# An antibody Fv against ribosomal protein uL22

The starting design was an antibody Fv that sat across helices and strands of bacterial large ribosomal subunit protein uL22.

Target: MEAIAKARYVRIGPRKLRRIREIVIGNEVNKAIQTLQSLPQKGAKILVKVLKSALSNARQKAGEEKMWKVKNLIIDEGPKLKRYRIAAMGRAVMIRKRTSHITVILEDIEGEK

Starting design: VH: QVQLQESGPGLVKPSETLSLTCTVSGFPVSLHESHWVRQAPGKGLEWLGVIGITGFTHYNTPFTSRLTISVDTSKNQFSLKLSSVTAADTAVYYCARMDFSDDNHWGQGTLVTVSS VL: EIVLTQSPDFQSVTPKEKVTITCRASQSVSRNLHWYQQKPDQSPKLLIKHASTLVSGIPSRFSGSGSGTDFTLTINSLEAEDAATYYCQQDYSAELTFGQGTKLEIK

Co-folded model of the target and the binder:
């Protein structure tokens, strides 16, 4: 049994997000959340939100007594977003910020032992 | 048990700002993407924009200068403001959760008429 | 912008027949294509997500196939209640788009 959550248009580059992926893969979801909450990176805070979203979906699907692990965390490159910054001489300069699409897949854990 | 409900004035005067609120129950609005879609009478569906879980917004290109989507997590609501409206903005407006990680959820829609 | 073109725009069909609706994307959307049913005065109802995944509670006579640019919604043995307008929708790009719609009527 799987539960999924996505966060699209996340304003963090895919490389930064992939660096923290191994911290969550295979862990029980509440432990993964606790670990990420102790980290200062913006990406960790966003992953906490996506994991909580996936856990909310899991509970709607199967109730609150099932335990879940992080089966996968997929990081896809999203579109670059237009930003404008005032440069020297008062001219507006367009810059493009990287975005990511995050997919979290939870899998139920059989047994409680 | 998941519900989305649009609310706001059904009549807006030309050149004014159309303002709608979507009230969400059954899930925290801050943990899912929140979308606005509209449908002019007898026409197809038109995606307007989204606000993501980080507060990031992305708008359909024709609306980038007129559209604002925002979220109020304390009320579990998200909102639409569309400025400088014309008769072409007359439509049924839907709020929706369209992340496809679980079931999709749509509001019932609210007709907004732009007329003097 | 990714344009989705549905075919046909309109089809009048006899109950129990097989109906096929196509959606062509102007560029690849991978499997990020979804199908909706909309009846008059109702909000759209999701039928198929990610090209081929049937949504819970949707009758098994509905199915979807395809990837990339060419997608198909199939209704095996059409029922009278299936009279509606059908839309494809992609979320591969940041700007979501819908097809123009296909209206099915029952004779």
């Amino acid at each position: 049994m799987e539960a999924i959550a996505k966060a699209r248009y996340v304003r963090i580059g895919p490389r930064k997000l992939r660096r923290i992926r191994e911290i969550v893969i295979g862990n029980e979801v509440n432990k993964a959340i606790q670990t990420l909450q102790s980290l200062p990176q913006k990406g960790a805070k966003i992953l906490v939100k996506v994991l909580k979203s996936a856990l909310s979906n899991a509970r709607q699907k199967a109730g609150e007594e099932k335990m879940w692990k992080v089966k996968n965390l997929i990081i896809d490159e999203g579109p670059k977003l237009k930003r404008y910054r005032i440069a020297a001489m008062g001219r507006a300069v367009m810059i493009r910020k990287r975005t990511s699409h995050i997919t979290v897949i939870l899998e139920d854990i059989e047994g409680e032992k | 048990q998941v519900q989305l409900q649009e609310s706001g004035p059904g009549l807006v005067k030309p050149s004014e700002t159309l303002s709608l609120t979507c009230t969400v129950s059954g899930f925290p609005v801050s943990l899912h993407e929140s979308h606005w879609v509209r449908q002019a009478p007898g026409k197809g569906l038109e995606w307007l924009g989204v606000i993501g879980i980080t507060g990031f917004t992305h708008y359909n290109t024709p609306f980038t200068s007129r559209l604002t989507i925002s979220v109020d997590t304390s009320k579990n609501q998200f909102s639409l403001k569309l400025s400088s409206v014309t008769a072409a903005d007359t439509a049924v407006y839907y709020c929706a959760r369209m992340d496809f990680s679980d079931d999709n959820h749509w509001g019932q829609g609210t007709l907004v008429t732009v007329s003097s | 912008e990714i344009v989705l073109t549905q075919s046909p725009d309109f089809q009048s069909v006899t109950p129990k027949e097989k109906v096929t609706i196509t959606c062509r994307a102007s560029q690849s959307v991978s499997r990020n294509l979804h199908w909706y049913q909309q009846k008059p005065d109702q909000s759209p109802k999701l039928l198929i997500k990610h090209a081929s995944t049937l949504v819970s509670g949707i009758p098994s006579r509905f199915s979807g196939s395809g990837s990339g640019t060419d997608f198909t919604l199939t209704i095996n043995s059409l029922e009278a209640e299936d009279a509606a307008t059908y839309y494809c929708q992609q979320d591969y790009s940041a700007e979501l788009t819908f097809g123009q719609g296909t209206k099915l009527e029952i004779k």

Heavy G26, L31, I53 and R97 met the target's helical face between K49 and Q60. Along a target strand, heavy E33 and light D91 paired with R8, while light S93 and A94 hydrogen-bonded to Y9. Numbering is sequential along each chain. All structures and outcomes here came from prediction, not from measurement. Each variant was compared with its parent, the best design up to that point.

## The helical face

The first variant combined L to E at heavy position 31 with A to I at light position 94. Heavy L31 had rested against target K52 and S53, and light A94 against target Y9. In predicted binding, the variant fell far short of the parent. It could not be placed reliably on the target, and neither mutation could be blamed alone.

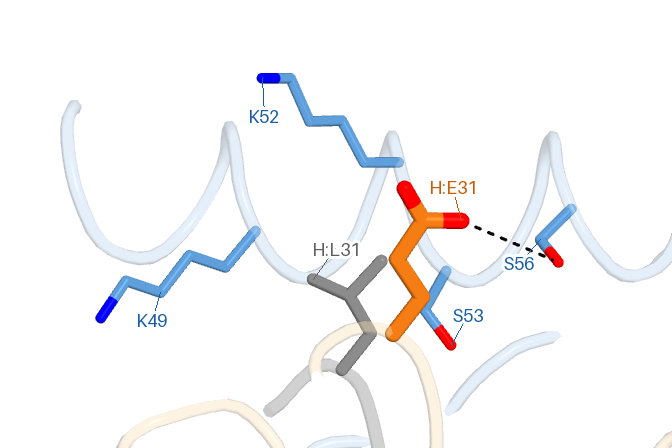
Heavy L to E at position 31 near target K52 and S53, with the old side chain gray, the new one orange and target residues blue. Each close-up shows one of several predicted models, with close polar atoms joined by dashes; the text goes by what most predictions agree on, which may be fewer bonds.

Next came L to R at heavy position 31 alone, replacing the same leucine, which also had a backbone hydrogen bond with target S53. The predicted interface was far worse than the parent's. No dependable pose emerged; arginine probably sacrificed snug packing and brought positive charge close to the target's lysines.

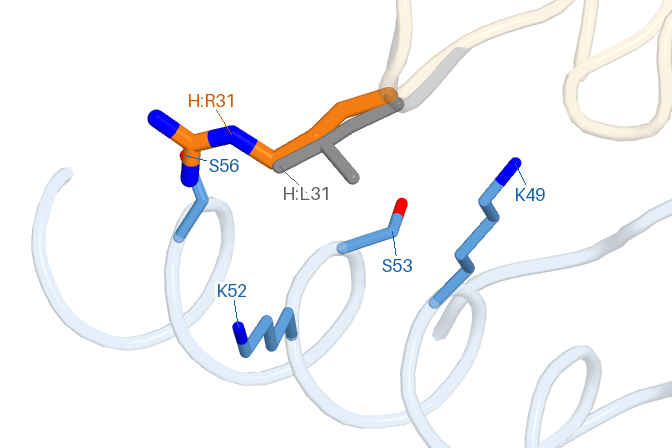
Heavy L to R at position 31, laid onto the parent's pose near target K49, K52 and S53.

I to V at heavy position 53 shortened a side chain that had touched target A7, K49 and V50. The model returned greatly impaired binding. The pose was uncertain, but since valine lacks just one carbon, a close hydrophobic fit may have mattered here.

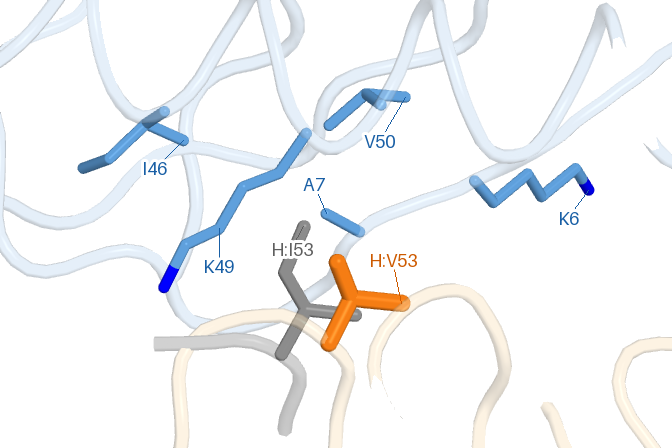
Heavy I to V at position 53 near target A7, K49 and V50.

## Around target R8, Y9 and L81

F to S at heavy position 56 removed a ring that had lain against target Y9 and L81. The expected result was essentially no change in binding, and the parent stayed. Serine hydrogen-bonded to target R11, perhaps offsetting the lost packing.

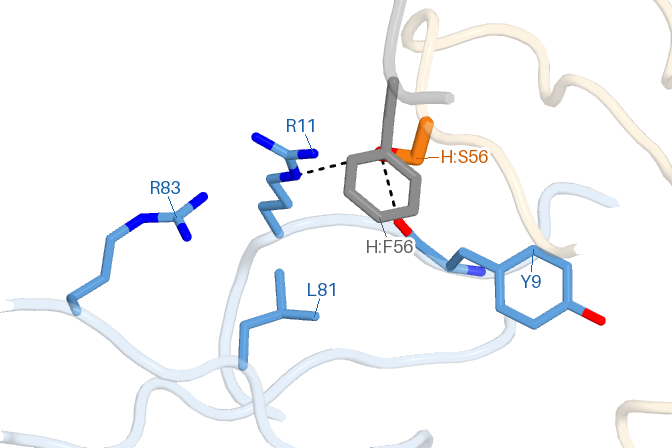
Heavy F to S at position 56 near target Y9, R11 and L81.

R to E at heavy position 97 came with A to T at light position 94. The arginine had hydrogen-bonded to target N57, and the alanine had contacted target Y9. This variant was predicted to underperform the parent by a wide margin. Charge reversal may have disturbed the N57 contact, though there was no trustworthy pose to show it.

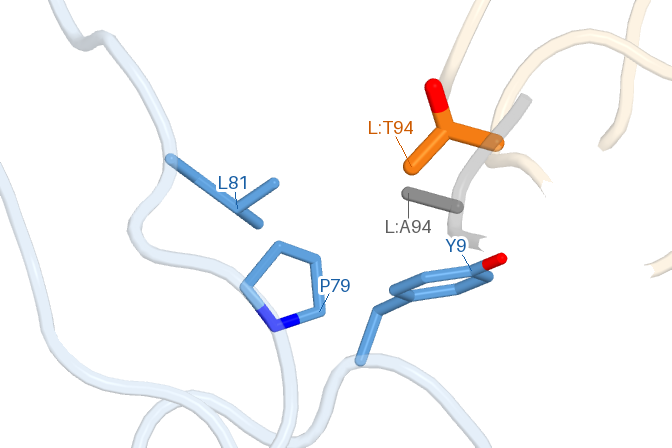
Light A to T at position 94 near target Y9, P79 and L81.

Another variant joined E to W at heavy position 33 with F to W at heavy position 56. The glutamate had formed a salt bridge with target R8, and the phenylalanine had touched target Y9 and L81. The computed interface was far poorer than the parent's. Its geometry was unresolved; lost charge pairing and added bulk were both plausible causes.

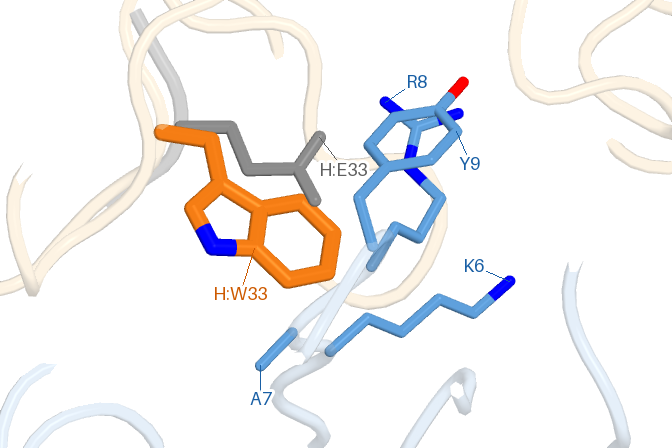
Heavy E to W at position 33, laid onto the parent's pose near target R8 and Y9.

H to Y at heavy position 58 changed a residue with no consistent target contact. Modelled binding was essentially unaltered, and the mutation was not kept. Tyrosine reached target L81, apparently adding little.

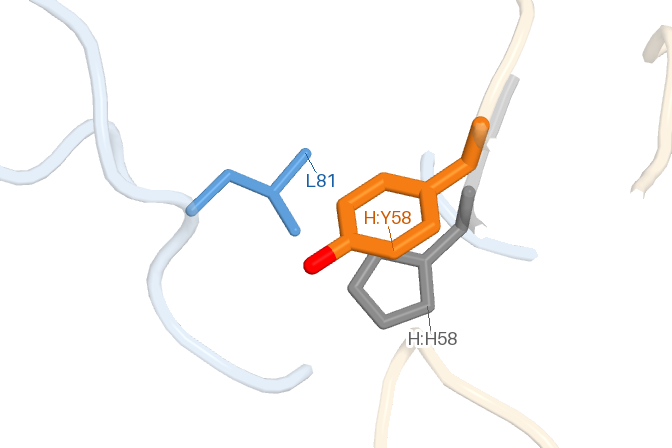
Heavy H to Y at position 58 near target L81.

S to N at light position 93 replaced a residue that had a backbone hydrogen bond with target Y9. The prediction was for about the same binding, so the parent remained. Asparagine only grazed Y9, suggesting that this bond was dispensable.

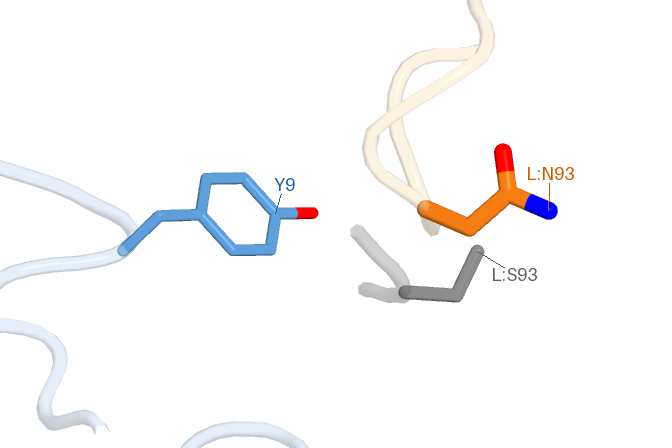
Light S to N at position 93 near target Y9.

## CDR-L3 and the heavy-chain loops

Four mutations then arrived together: T to P at heavy position 57, S to I at heavy position 101, A to D at light position 94 and L to F at light position 96. Heavy T57 had lacked a stable contact, heavy S101 had touched target I4 and A5, light A94 had met target Y9, and light L96 had brushed target R8. The variant outperformed the parent in predicted binding and replaced it.

Heavy I101 still lay against target I4 and A5, without serine's hydrogen bond. Light D94 kept the backbone bond to target Y9, touched target P79 and hydrogen-bonded to target H101. Heavy P57 and light F96 made only glancing contacts. Nearby, heavy T54 gained target V10, and heavy H58 replaced heavy F56 against target Y9. Better nonpolar matching or the new hydrogen bond may have helped, but no mutation was isolated.

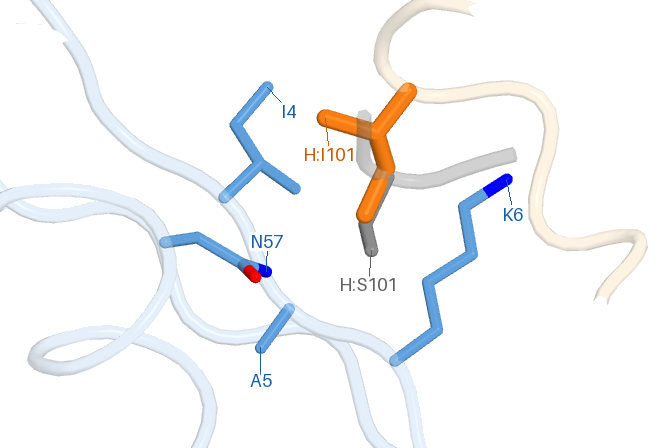
Heavy S to I at position 101 near target I4, A5 and K6.

The next variant carried T to I at heavy position 54, P to A at heavy position 57, D to G at light position 91 and S to T at light position 93. In the parent, heavy T54 had touched target V10 and I46, and heavy P57 had skimmed target R11. At target R8, light D91 had made slight contact and light S93 a backbone hydrogen bond. The interface was predicted to be much worse than the parent's. Without a reliable pose, the four effects could not be separated.

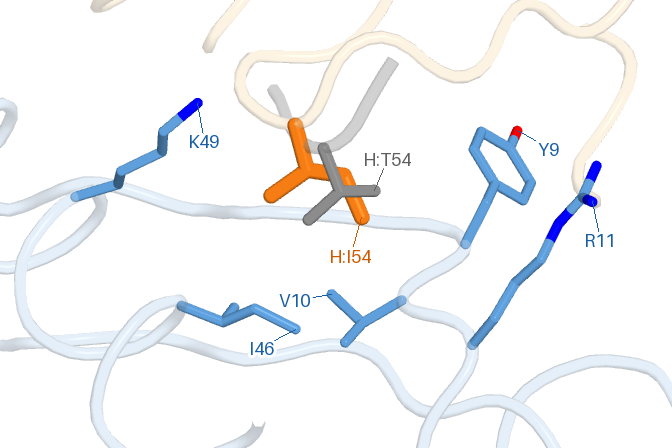
Heavy T to I at position 54 near target V10 and I46.

D to W at light position 94 replaced the aspartate that had contacted target Y9, P79 and H101. The model indicated impaired binding, and the aspartate stayed. The complex had no well-defined arrangement, so contacts offered no explanation.

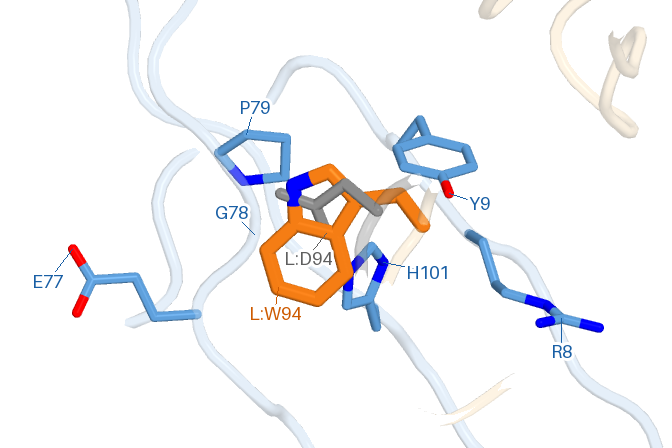
Light D to W at position 94 near target Y9, P79 and H101.

S to D at heavy position 30 added charge where serine had made no lasting target contact. The expected result was an improvement in binding, and this variant became the parent. Aspartate formed a salt bridge with target K49, which probably outweighed the loss of contact between heavy T54 and target V10.

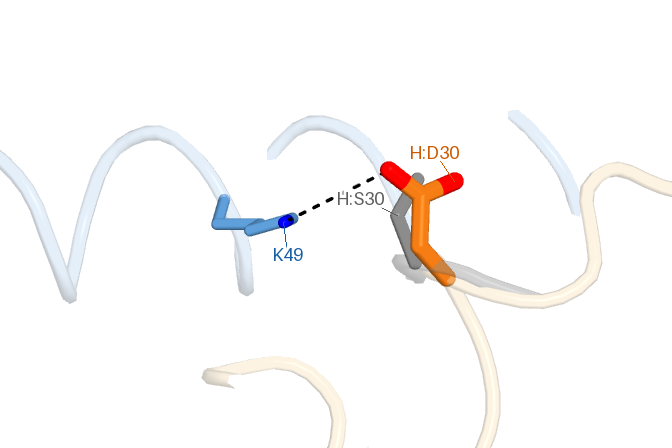
Heavy S to D at position 30 near target K49.

D to W at light position 94 was then made in this parent, where the aspartate had touched target Y9 and P79 but lacked the bond to target H101. Predicted binding surpassed the parent's, and the mutation was carried forward. Tryptophan kept the backbone bond to target Y9 and spread across Y9, P79 and L81. Light S93 regained its bond to target Y9, while heavy V50 lost contact with that residue.

The broad ring plausibly suited this nonpolar patch. Yet the two parents that received it differed only at heavy position 30. Aspartate may have been cheaper to replace once its bond to target H101 was gone, but the contacts did not fully explain the reversal.

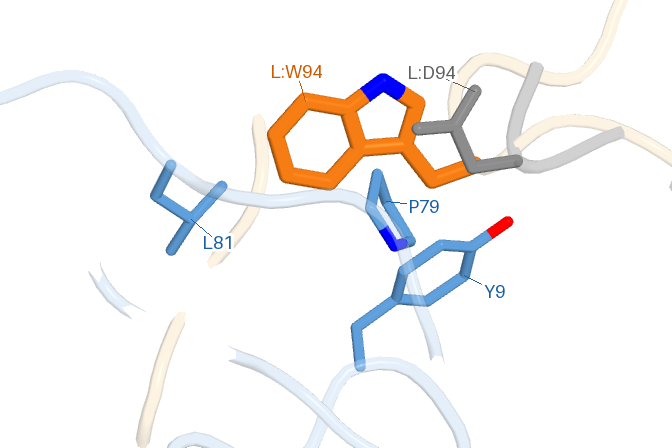
Light D to W at position 94 near target Y9, P79 and L81.

## From the helix to target R8 and R11

One variant made four heavy-chain mutations: G to F at position 26, L to G at position 31, I to Y at position 53 and F to Y at position 56. On the target, the glycine had bonded to Q60, the leucine had covered K49, K52 and S53, the isoleucine A7 and K49, and the phenylalanine R11 and L81. The computed interface fell far below the parent's. No pose was convincing; stripping one helix-facing side chain while enlarging others may have spoiled the fit.

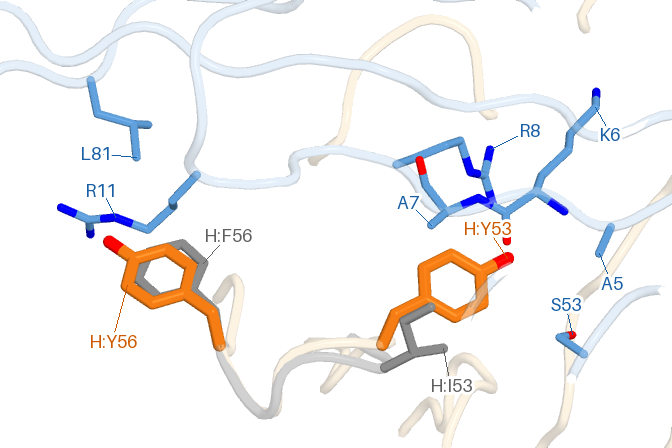
Heavy I to Y at position 53 and F to Y at position 56, laid onto the parent's pose near target A7, R11 and L81.

D to W at heavy position 99 changed a residue that had only brushed target R8. Modelled binding was severely impaired. The pose was uncertain, and so slight a contact did not explain the loss, although bulk or lost charge near R8 might have contributed.

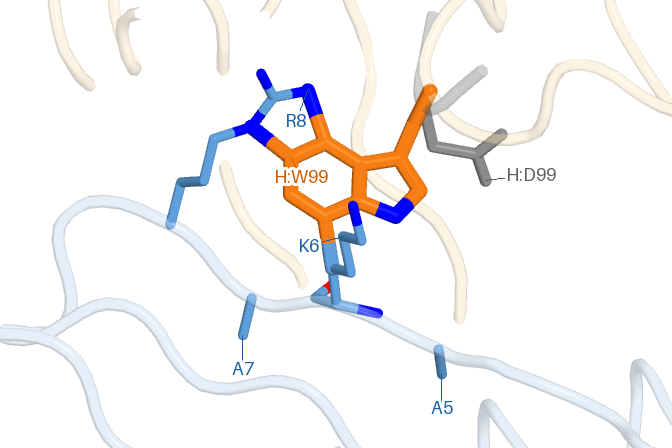
Heavy D to W at position 99 near target K6 and R8.

E to Y at heavy position 33 removed the glutamate that had engaged both the charge and the backbone of target R8. A large loss of binding was predicted. The variant could not be positioned with confidence, probably because a neutral ring could not replace that carboxylate.

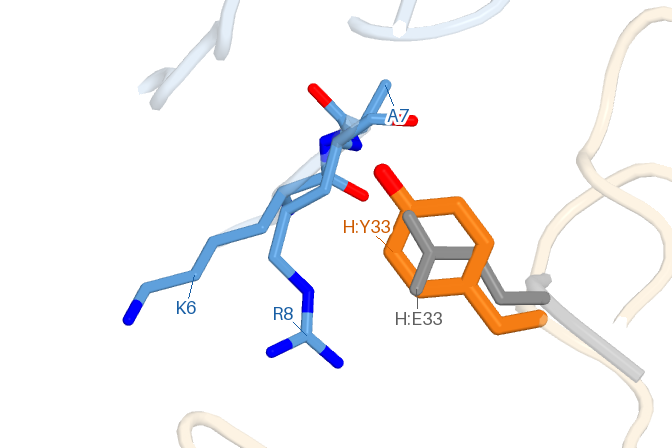
Heavy E to Y at position 33, laid onto the parent's pose near target K6, A7 and R8.

H to F at heavy position 32 accompanied F to E at heavy position 56. The histidine had made no regular target contact, while the phenylalanine had leaned on target R11 and L81. The variant bettered the parent in predicted binding, and both mutations were kept. Heavy E56 formed a salt bridge with target R11, heavy F32 found no steady partner, and light W94 lost target P79. The salt bridge was the likelier cause, but an indirect contribution from heavy F32 remained possible.

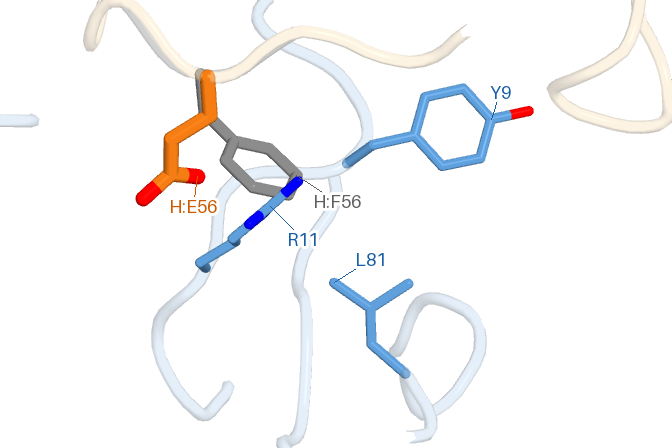
Heavy F to E at position 56 near target Y9, R11 and L81.

P to G at heavy position 57 came with Y to H at light position 92. The old residues had lightly touched target R11 and Y9, respectively. The predicted interface was about equal to that of the parent, which was retained. Light H92 gained a backbone hydrogen bond with target Y9, while heavy G57 had no stable contact and heavy E33 lost its packing against target R8. These changes may have cancelled out.

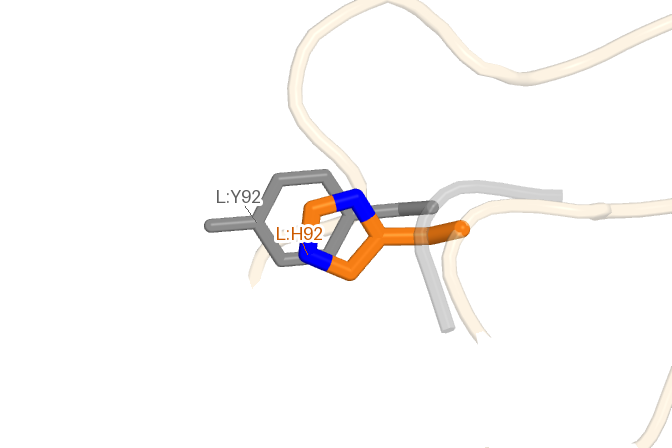
Light Y to H at position 92, with no target residue close enough to be drawn.

## The whole interface

The best design carried heavy D30, F32, E56, P57 and I101 with light W94 and F96. It had a confidently modelled interface and was predicted to bind far better than the start.

Final design: VH: QVQLQESGPGLVKPSETLSLTCTVSGFPVDLFESHWVRQAPGKGLEWLGVIGITGEPHYNTPFTSRLTISVDTSKNQFSLKLSSVTAADTAVYYCARMDFIDDNHWGQGTLVTVSS VL: EIVLTQSPDFQSVTPKEKVTITCRASQSVSRNLHWYQQKPDQSPKLLIKHASTLVSGIPSRFSGSGSGTDFTLTINSLEAEDAATYYCQQDYSWEFTFGQGTKLEIK

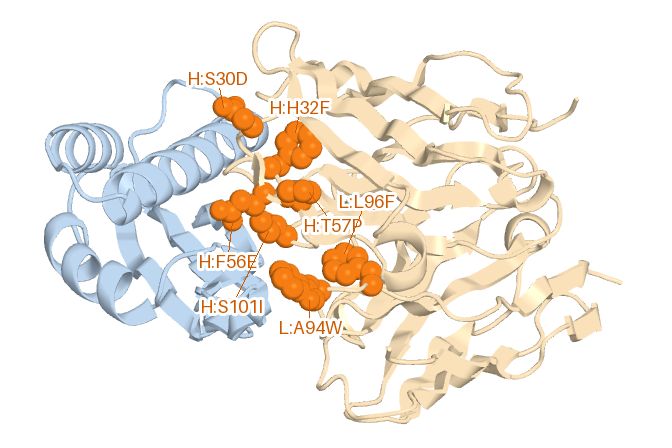
The final complex, with the target pale blue, the binder pale orange and side chains that differ from the start as orange spheres.

The predictions favored acidic side chains facing the target's basic ones: heavy D30 at K49, heavy E33 and light D91 at R8, and heavy E56 at R11. On the helical face they favored aliphatic heavy L31 and I53. Along the strands, the preferred design placed nonpolar heavy I101 against target I4, A5 and K6, and aromatic light W94 against target Y9 and L81, although tryptophan's benefit depended on the parent. Hydrogen bonds from heavy G26, R97 and M98 and light S93 completed the interface.

The predictions argued against charge at heavy 31, a shorter side chain at heavy 53 and large aromatic rings at heavy 33 or 99. Heavy 56 and 58 and light 93 were more tolerant, each accepting a substitution with little predicted effect.